The target was the ribosomal subunit interface protein from Oceanimonas, possibly a single domain of it.

Target sequence: MSIAITSHVIDITPAIRERIESRFEKLNRRQIALITPHVVIQKEGLNYQVEASAGLPGETLFAQAEDENLYAAINDLGQKLERQLTRYAEKPLAQRSQTAQPVAEQEEE

Starting nanobody, numbered sequentially along its chain: EVQLQASGGGLVQPGGSLRLSCAASGIVSSIRLMSWYRQAPGKQREVVATIFKSGATPYQDSVEGRFTISRDMAKNTVYLQMNSLKPEDTAVYFCNAIAIGRSVRQYWGQGTQVTVSS

This is the structural model for those sequences.
């Protein structure tokens, strides 16, 4: 899977790319096509802020995480994406493709 | 509470250009990204381009190099400049926004038809 990664603060090392790709590999187990998966890495103060988006049929998968440790932030991001994709996959198909509630709205708790 | 108003569709010959506009209103400061989707006849809606609040602009492979997403922060408007249009770009185009408040919410605008035909 090819994942675009934009960083505003650091060079993307093979280790960072591998961690992000590992999280997205788990998402592929759902066999739902992710369109234009993209991760953005920024830093605010002492925290790394990571965001991800990917297209799903009918909506956008989106998650955000932050941590002083970049790898911890990436792991948390991956967990949030996995939860959201699970919720998306469990919706009735009619809701999933059109007027269904946003996948990301339900991940906060 | 974000409202999106999309406009700018039309009929154009192959090789032509169009610019779509998506004006956002309501609690726009909560928007983290905006995207353009398109839906061709008989197909599911798919993302074409996204602009993050940070400025990152990922594109679907089929439009990269031809389409440019941009924004005017003063007008709270996102644009899709579509150049070198092809018949396969024919679709209804939809604007989408993702906002974070107490929860993450997704908002859709009405579609605008783009038709590329000789």
């Amino acid at each position: 899977m090819s994942i675009a990664i934009t960083s505003h603060v650091i060079d993307i090392t093979p280790a960072i790319r591998e961690r992000i790709e590992s999280r997205f590999e788990k998402l592929n187990r759902r066999q739902i096509a992710l369109i234009t998966p993209h991760v953005v890495i920024q830093k605010e103060g002492l925290n790394y802020q990571v965001e991800a988006s990917a297209g799903l049929p009918g909506e956008t998968l989106f998650a955000q995480a932050e941590d002083e440790n970049l790898y911890a932030a990436i792991n948390d991001l991956g967990q949030k994406l996995e939860r959201q994709l699970t919720r998306y996959a469990e919706k009735p198909l009619a809701q999933r493709s059109q007027t269904a509630q946003p996948v990301a709205e339900q991940e906060e708790e | 509470e974000v409202q999106l108003q999309a406009s700018g569709g039309g009929l154009v010959q192959p090789g032509g250009s169009l610019r779509l506009s998506c004006a956002a209103s309501g609690i726009v400061s909560s928007i983290r990204l905006m995207s353009w989707y398109r839906q061709a006849p008989g197909k599911q809606r798919e993302v074409v381009a996204t602009i993050f609040k940070s400025g990152a602009t990922p594109y679907q492979d089929s439009v990269e190099g031809r389409f440019t997403i941009s924004r005017d922060m003063a007008k709270n408007t996102v644009y899709l400049q579509m150049n070198s249009l092809k018949p396969e770009d024919t679709a209804v185009y939809f604007c989408n926004a993702i906002a974070i408040g107490r929860s993450v919410r997704q908002y859709w605008g009405q579609g605008t038809q783009v038709t590329v035909s000789s």

All structures and changes in binding described here were computed, not measured experimentally.

## Candidate 1

Changing the nanobody's L to Q at position 33 and S to G at position 54 made predicted binding much weaker than the starting baseline. L33, in CDR1, had rested against target F62, and S54, in CDR2, against target Q42. The candidate could not be placed reliably, though a polar glutamine plausibly suited the phenyl ring less well.

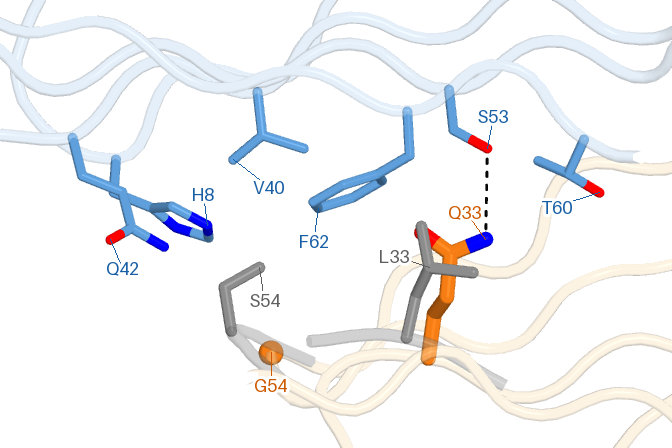
L33Q and S54G near target Q42 and F62, with old side chains gray, new ones orange and target residues blue. Only one of the repeated predictions is pictured each time, with dashes for its possible hydrogen bonds; the text counts only contacts that most of the models share.

## Candidate 2

F to L at position 52 with S to R at position 54 was strongly disfavored by the calculation. F52, in CDR2, had lain across target strand residues H38, V40 and S53. No dependable pose emerged, but leucine may have covered too little of that surface.

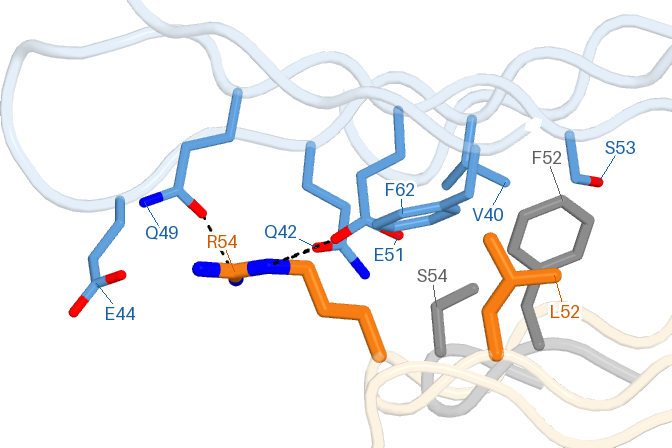
F52L and S54R near target V40, Q42 and S53.

## Candidate 3

The substitutions were A to V at position 56, P to H at 58, N to T at 96 and Q to R at 106, and predicted binding was weaker. A56 and P58 had touched target T6 and H38. In CDR3, N96 had grazed target T60, while Q106 hydrogen-bonded to its backbone. The new arrangement was too uncertain to identify a cause.

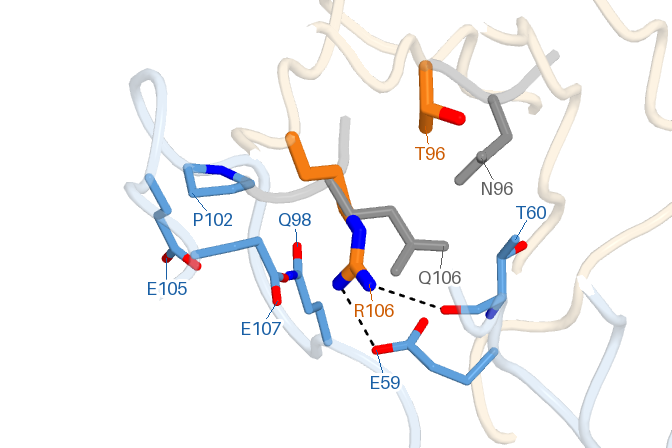
Q106R and N96T near target E59 and T60.

## Candidate 4

The calculation heavily disfavored R to I at position 32, I to F at 98, S to G at 103 and R to G at 105. R32 had formed a salt bridge with target E51, and both it and I98 had leaned on target F62; the other two were marginal contacts. The pose was unresolved, but isoleucine could not have supplied the charge pair.

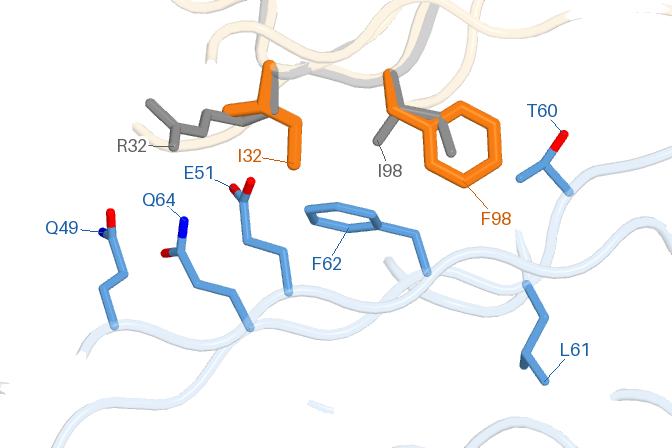
I98F and R32I, laid onto the baseline pose, near target E51, T60 and F62.

## Candidate 5

With L to I at position 33 and F to L at 52, predicted binding was far weaker, and no clear pose remained. Both sites stayed hydrophobic, suggesting that shape mattered against target F62, the H38 and V40 patch, or both.

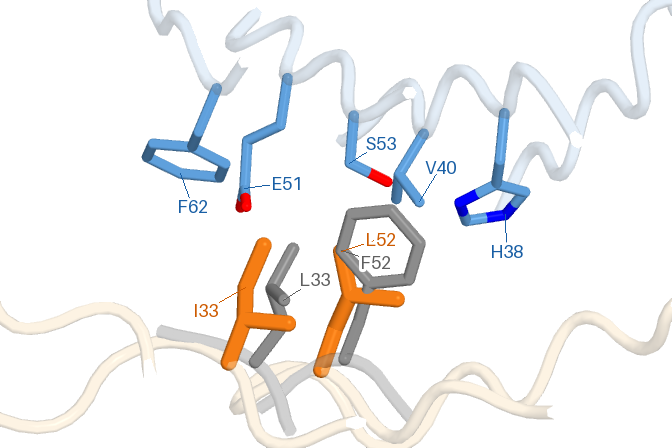
F52L and L33I near target H38, V40 and F62.

## Candidate 6

V to I at position 104 and R to K at 105 left predicted binding essentially unchanged, and the baseline stayed. I104 traded valine's contact with target A104 for F62 and E108, while K105 settled against target E105. Framework R45 gained a backbone hydrogen bond with target G58. These contacts brought no evident advantage.

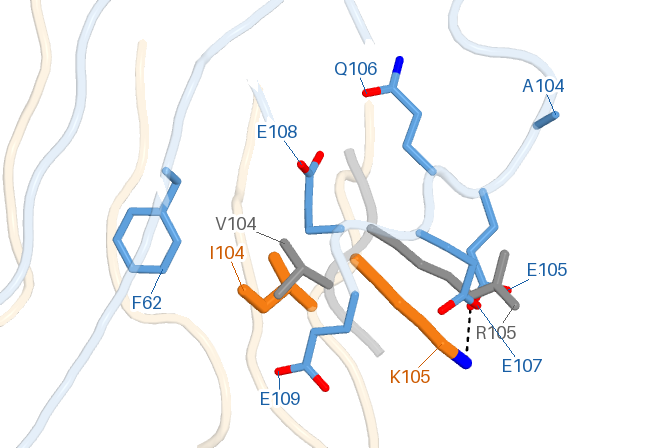
V104I and R105K near target F62, E105 and E108.

## Candidate 7

F to W at position 52 with S to W at 54 was neither favored nor disfavored, and was not kept. W52 preserved phenylalanine's contacts, hydrogen-bonded to target H38 and reached E51, A52 and F62. W54 touched target H8 as well as Q42. Binder R45 gained contacts, but A56 left target T6. The strand surface apparently accommodated larger rings without rewarding them.

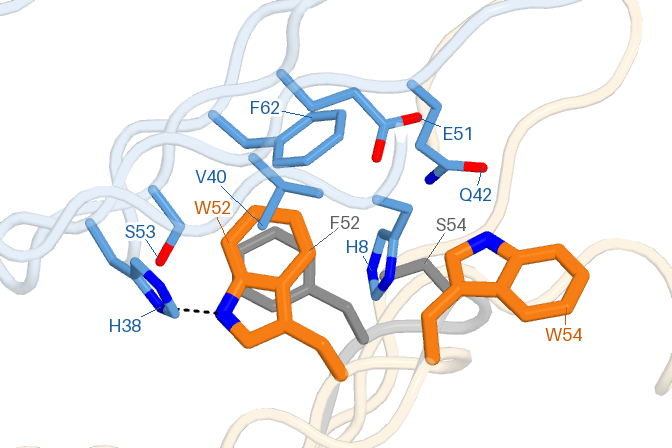
F52W and S54W near target H8, H38, V40 and Q42.

## Candidate 8

Predicted binding weakened with S to Y at position 54 and N to W at 96. The original residues had sat beside target Q42 and T60, and the replacements could not be located reliably. Since tryptophan had fitted at 54, bulk there was not a sufficient explanation.

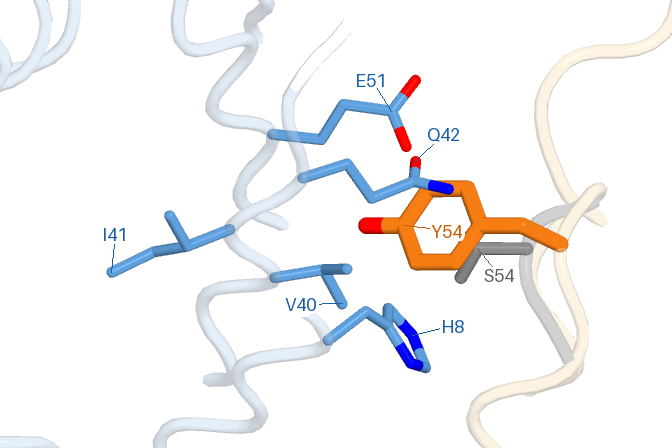
S54Y, laid onto the baseline pose, near target H8 and Q42.

## Candidate 9

L to Y at position 33 and F to P at 52 were sharply disfavored. No convincing complex formed in the model. Proline removed the ring that had covered target H38 and V40 and may have distorted CDR2, while tyrosine may have fitted poorly beside target F62.

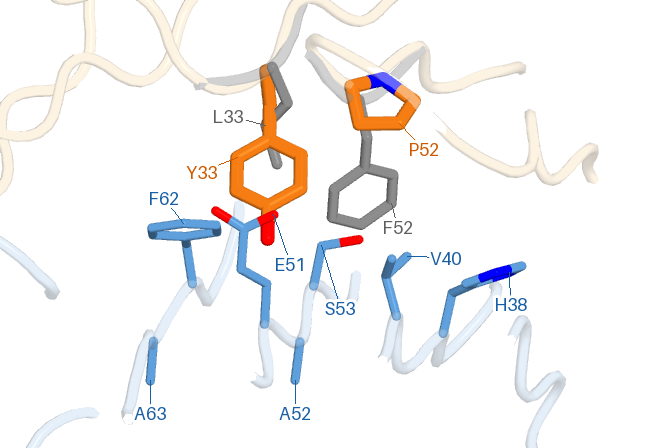
L33Y and F52P, laid onto the baseline pose, near target H38, V40 and F62.

## Candidate 10

Pairing S to Y at position 54 with Q to P at 106 gave weaker predicted binding. Their new contacts were uncertain, but proline lacks the side-chain amide of Q106, which had hydrogen-bonded to the backbone of target T60.

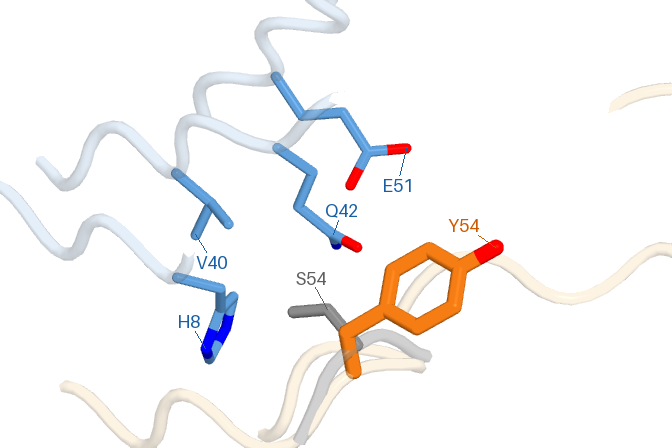
S54Y near target H8, V40 and Q42.

## Candidate 11

V to N at position 104 and Q to M at 106 were disfavored too. V104 had touched target A104, and Q106 target T60 and P102. The pose was unclear; methionine approximates glutamine's size, so the missing polar group may have mattered.

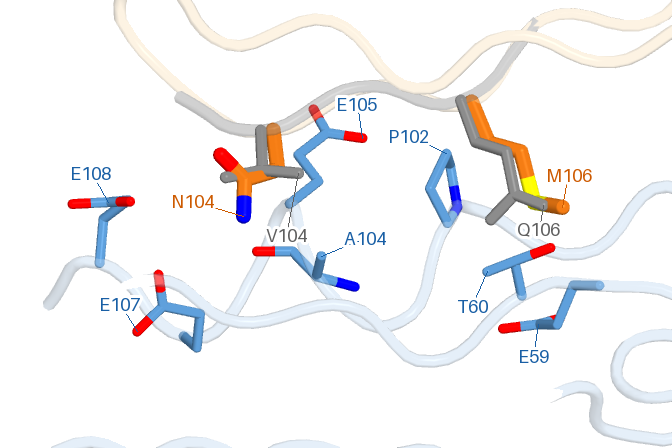
Q106M and V104N, laid onto the baseline pose, near target T60, P102 and A104.

## Candidate 12

R to T at position 105 and Q to N at 106 made predicted binding stronger, and both entered the baseline. T105 gave up arginine's marginal contacts. N106 kept the hydrogen bond to the target T60 backbone and lay against E59 rather than P102. Binder N96 now hydrogen-bonded to T60, and V104 met target F62. The shorter amide may have let CDR3 sit closer to this strand.

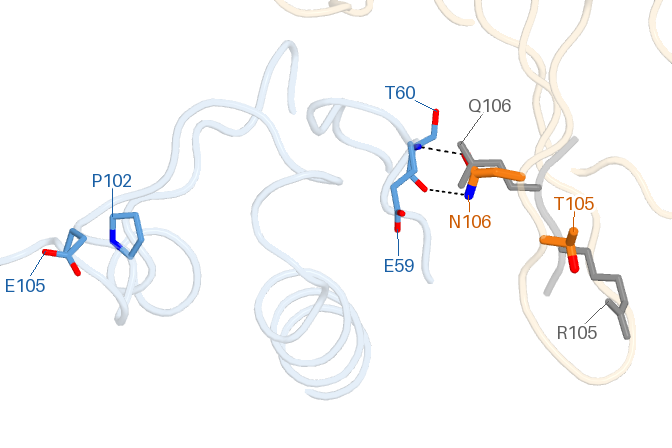
Q106N and R105T near target E59, T60 and P102.

## Candidate 13

Against the new baseline, L to N at position 33 with F to I at 52 gave far weaker predicted binding. No trustworthy pose was found. The likely costs were hydrophobic contact with target F62 and aromatic coverage of H38, V40, E51 and S53.

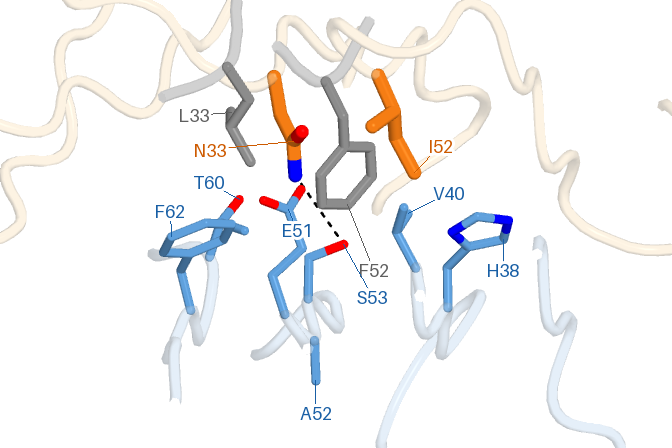
F52I and L33N near target H38, V40 and F62.

## Candidate 14

The combination of R to L at position 32, F to M at 52, S to H at 54 and N to T at 96 was strongly disfavored. L32 still touched target F62 but lost the E51 salt bridge, M52 lost target S53, and T96 lost the hydrogen bond to target T60. Binder I100 and V104 also left F62. A new hydrogen bond from H54 to target Q42 apparently could not compensate.

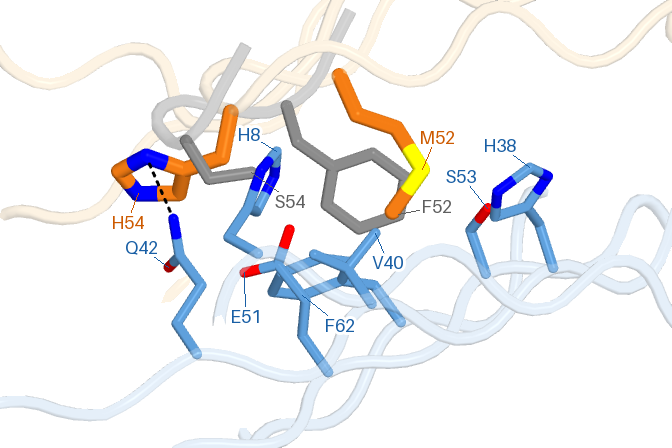
F52M and S54H near target H38, V40 and Q42.

## Candidate 15

R to S at position 32 and F to L at 52 left predicted binding much weaker. The complex was poorly defined, but the pair removed both the charge facing target E51 and the ring over H38 and V40.

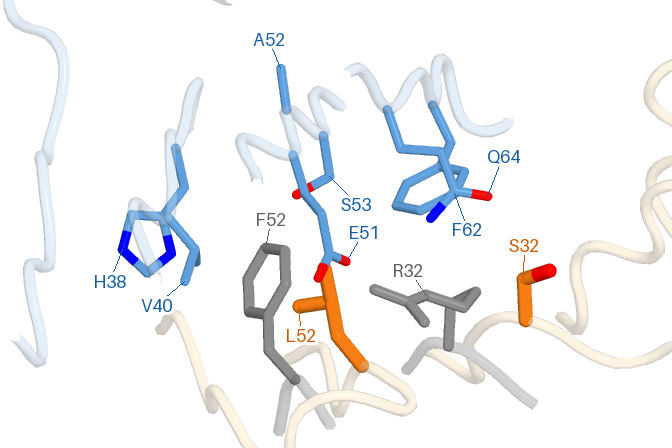
F52L and R32S near target H38, V40 and E51.

## Candidate 16

The calculation strongly favored P to N at position 58 with R to K at 102, and both were carried forward. Proline had only rested against target H38; N58 added a hydrogen bond to it and reached target T36. Neither residue at 102 engaged the target steadily, making N58 the likelier contributor, although it was not tested alone.

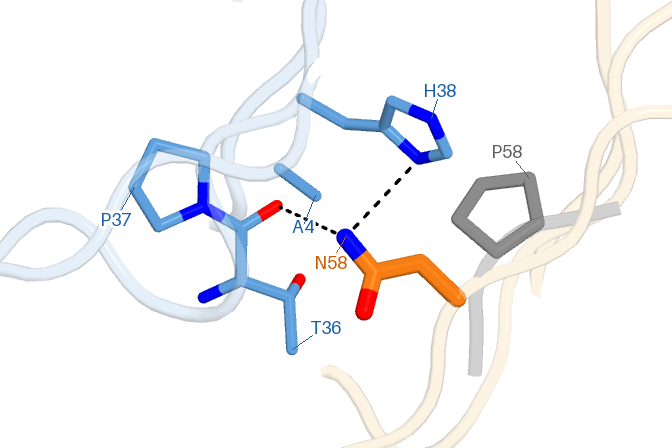
P58N near target T36 and H38.

## Candidate 17

N to A at position 58 and T to Q at 105 made predicted binding far weaker. A58 still touched target H38 but lost the hydrogen bond and the T36 contact, while Q105 merely brushed target E105. This supported a role for the amide at 58.

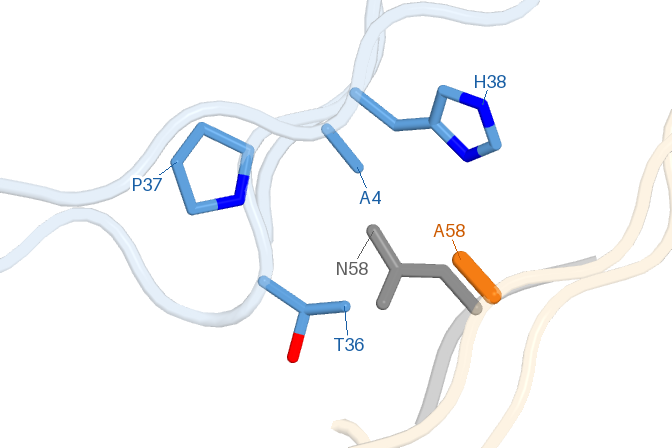
N58A near target T36 and H38.

## Candidate 18

R to Q at position 32, S to T at 54, N to S at 58 and I to P at 100 were together disfavored. Q32 exchanged the salt bridge with target E51 for a hydrogen bond to Q64. T54 lost the bond to target H8 that serine made in this baseline, and S58 lost the bond to H38. P100 stayed on target F62, but binder V104 left it. The lost polar pairings probably outweighed the new one.

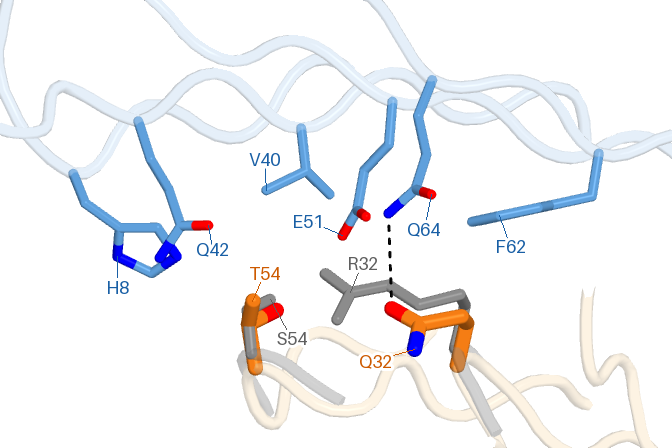
R32Q and S54T near target H8, E51 and Q64.

## Candidate 19

With T to I at position 57, I to V at 98, I to L at 100 and S to T at 103, predicted binding was stronger, and all were kept. V98 retained target T60 and F62, L100 extended from F62 to Q64, and binder A56 gained target V40. I57 still only grazed target H38, and T103 had no steady partner. A better CDR3 fit around F62 was plausible, but no substitution was isolated.

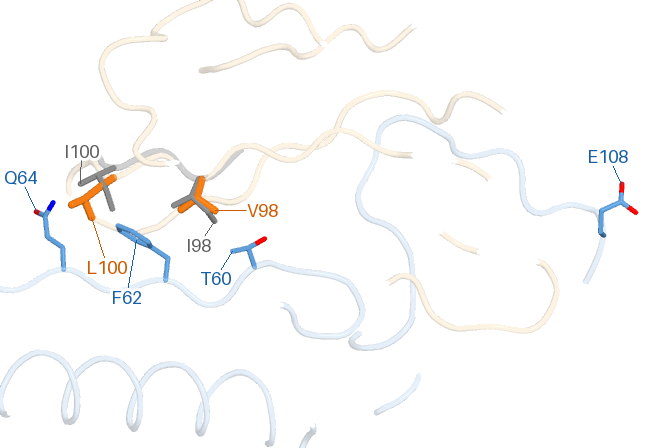
I98V and I100L near target T60, F62 and Q64.

## What the predictions favored

Candidate 19, which included the substitutions from candidates 12 and 16, was the best overall, with far stronger predicted binding than the start.

Final nanobody: EVQLQASGGGLVQPGGSLRLSCAASGIVSSIRLMSWYRQAPGKQREVVATIFKSGAINYQDSVEGRFTISRDMAKNTVYLQMNSLKPEDTAVYFCNAVALGKTVTNYWGQGTQVTVSS

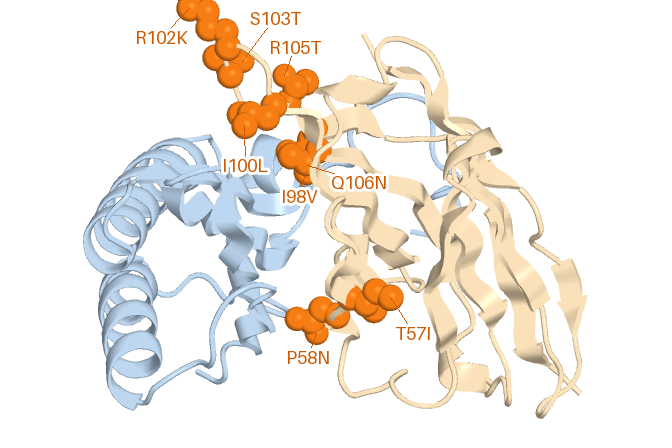
The final complex, with the target pale blue, the binder pale orange and side chains that differ from the start as orange spheres.

The predictions favored aliphatic side chains around target F62, supplied by binder L33, V98, L100 and V104, with R32 pairing with target E51. Over target H38, V40 and S53, they favored an aromatic ring at binder position 52. Short polar side chains completed the interface: S54 at target H8, N58 at H38, and N96 and N106 at T60, supported by framework Y37.

Extra bulk or contacts alone earned no predicted gain. The changes to avoid were losing the charge at 32, the leucine at 33, the ring at 52 or the amide at 106, and swapping N58 for alanine or serine. Each came with other substitutions, so these preferences remained inferences from recurring patterns.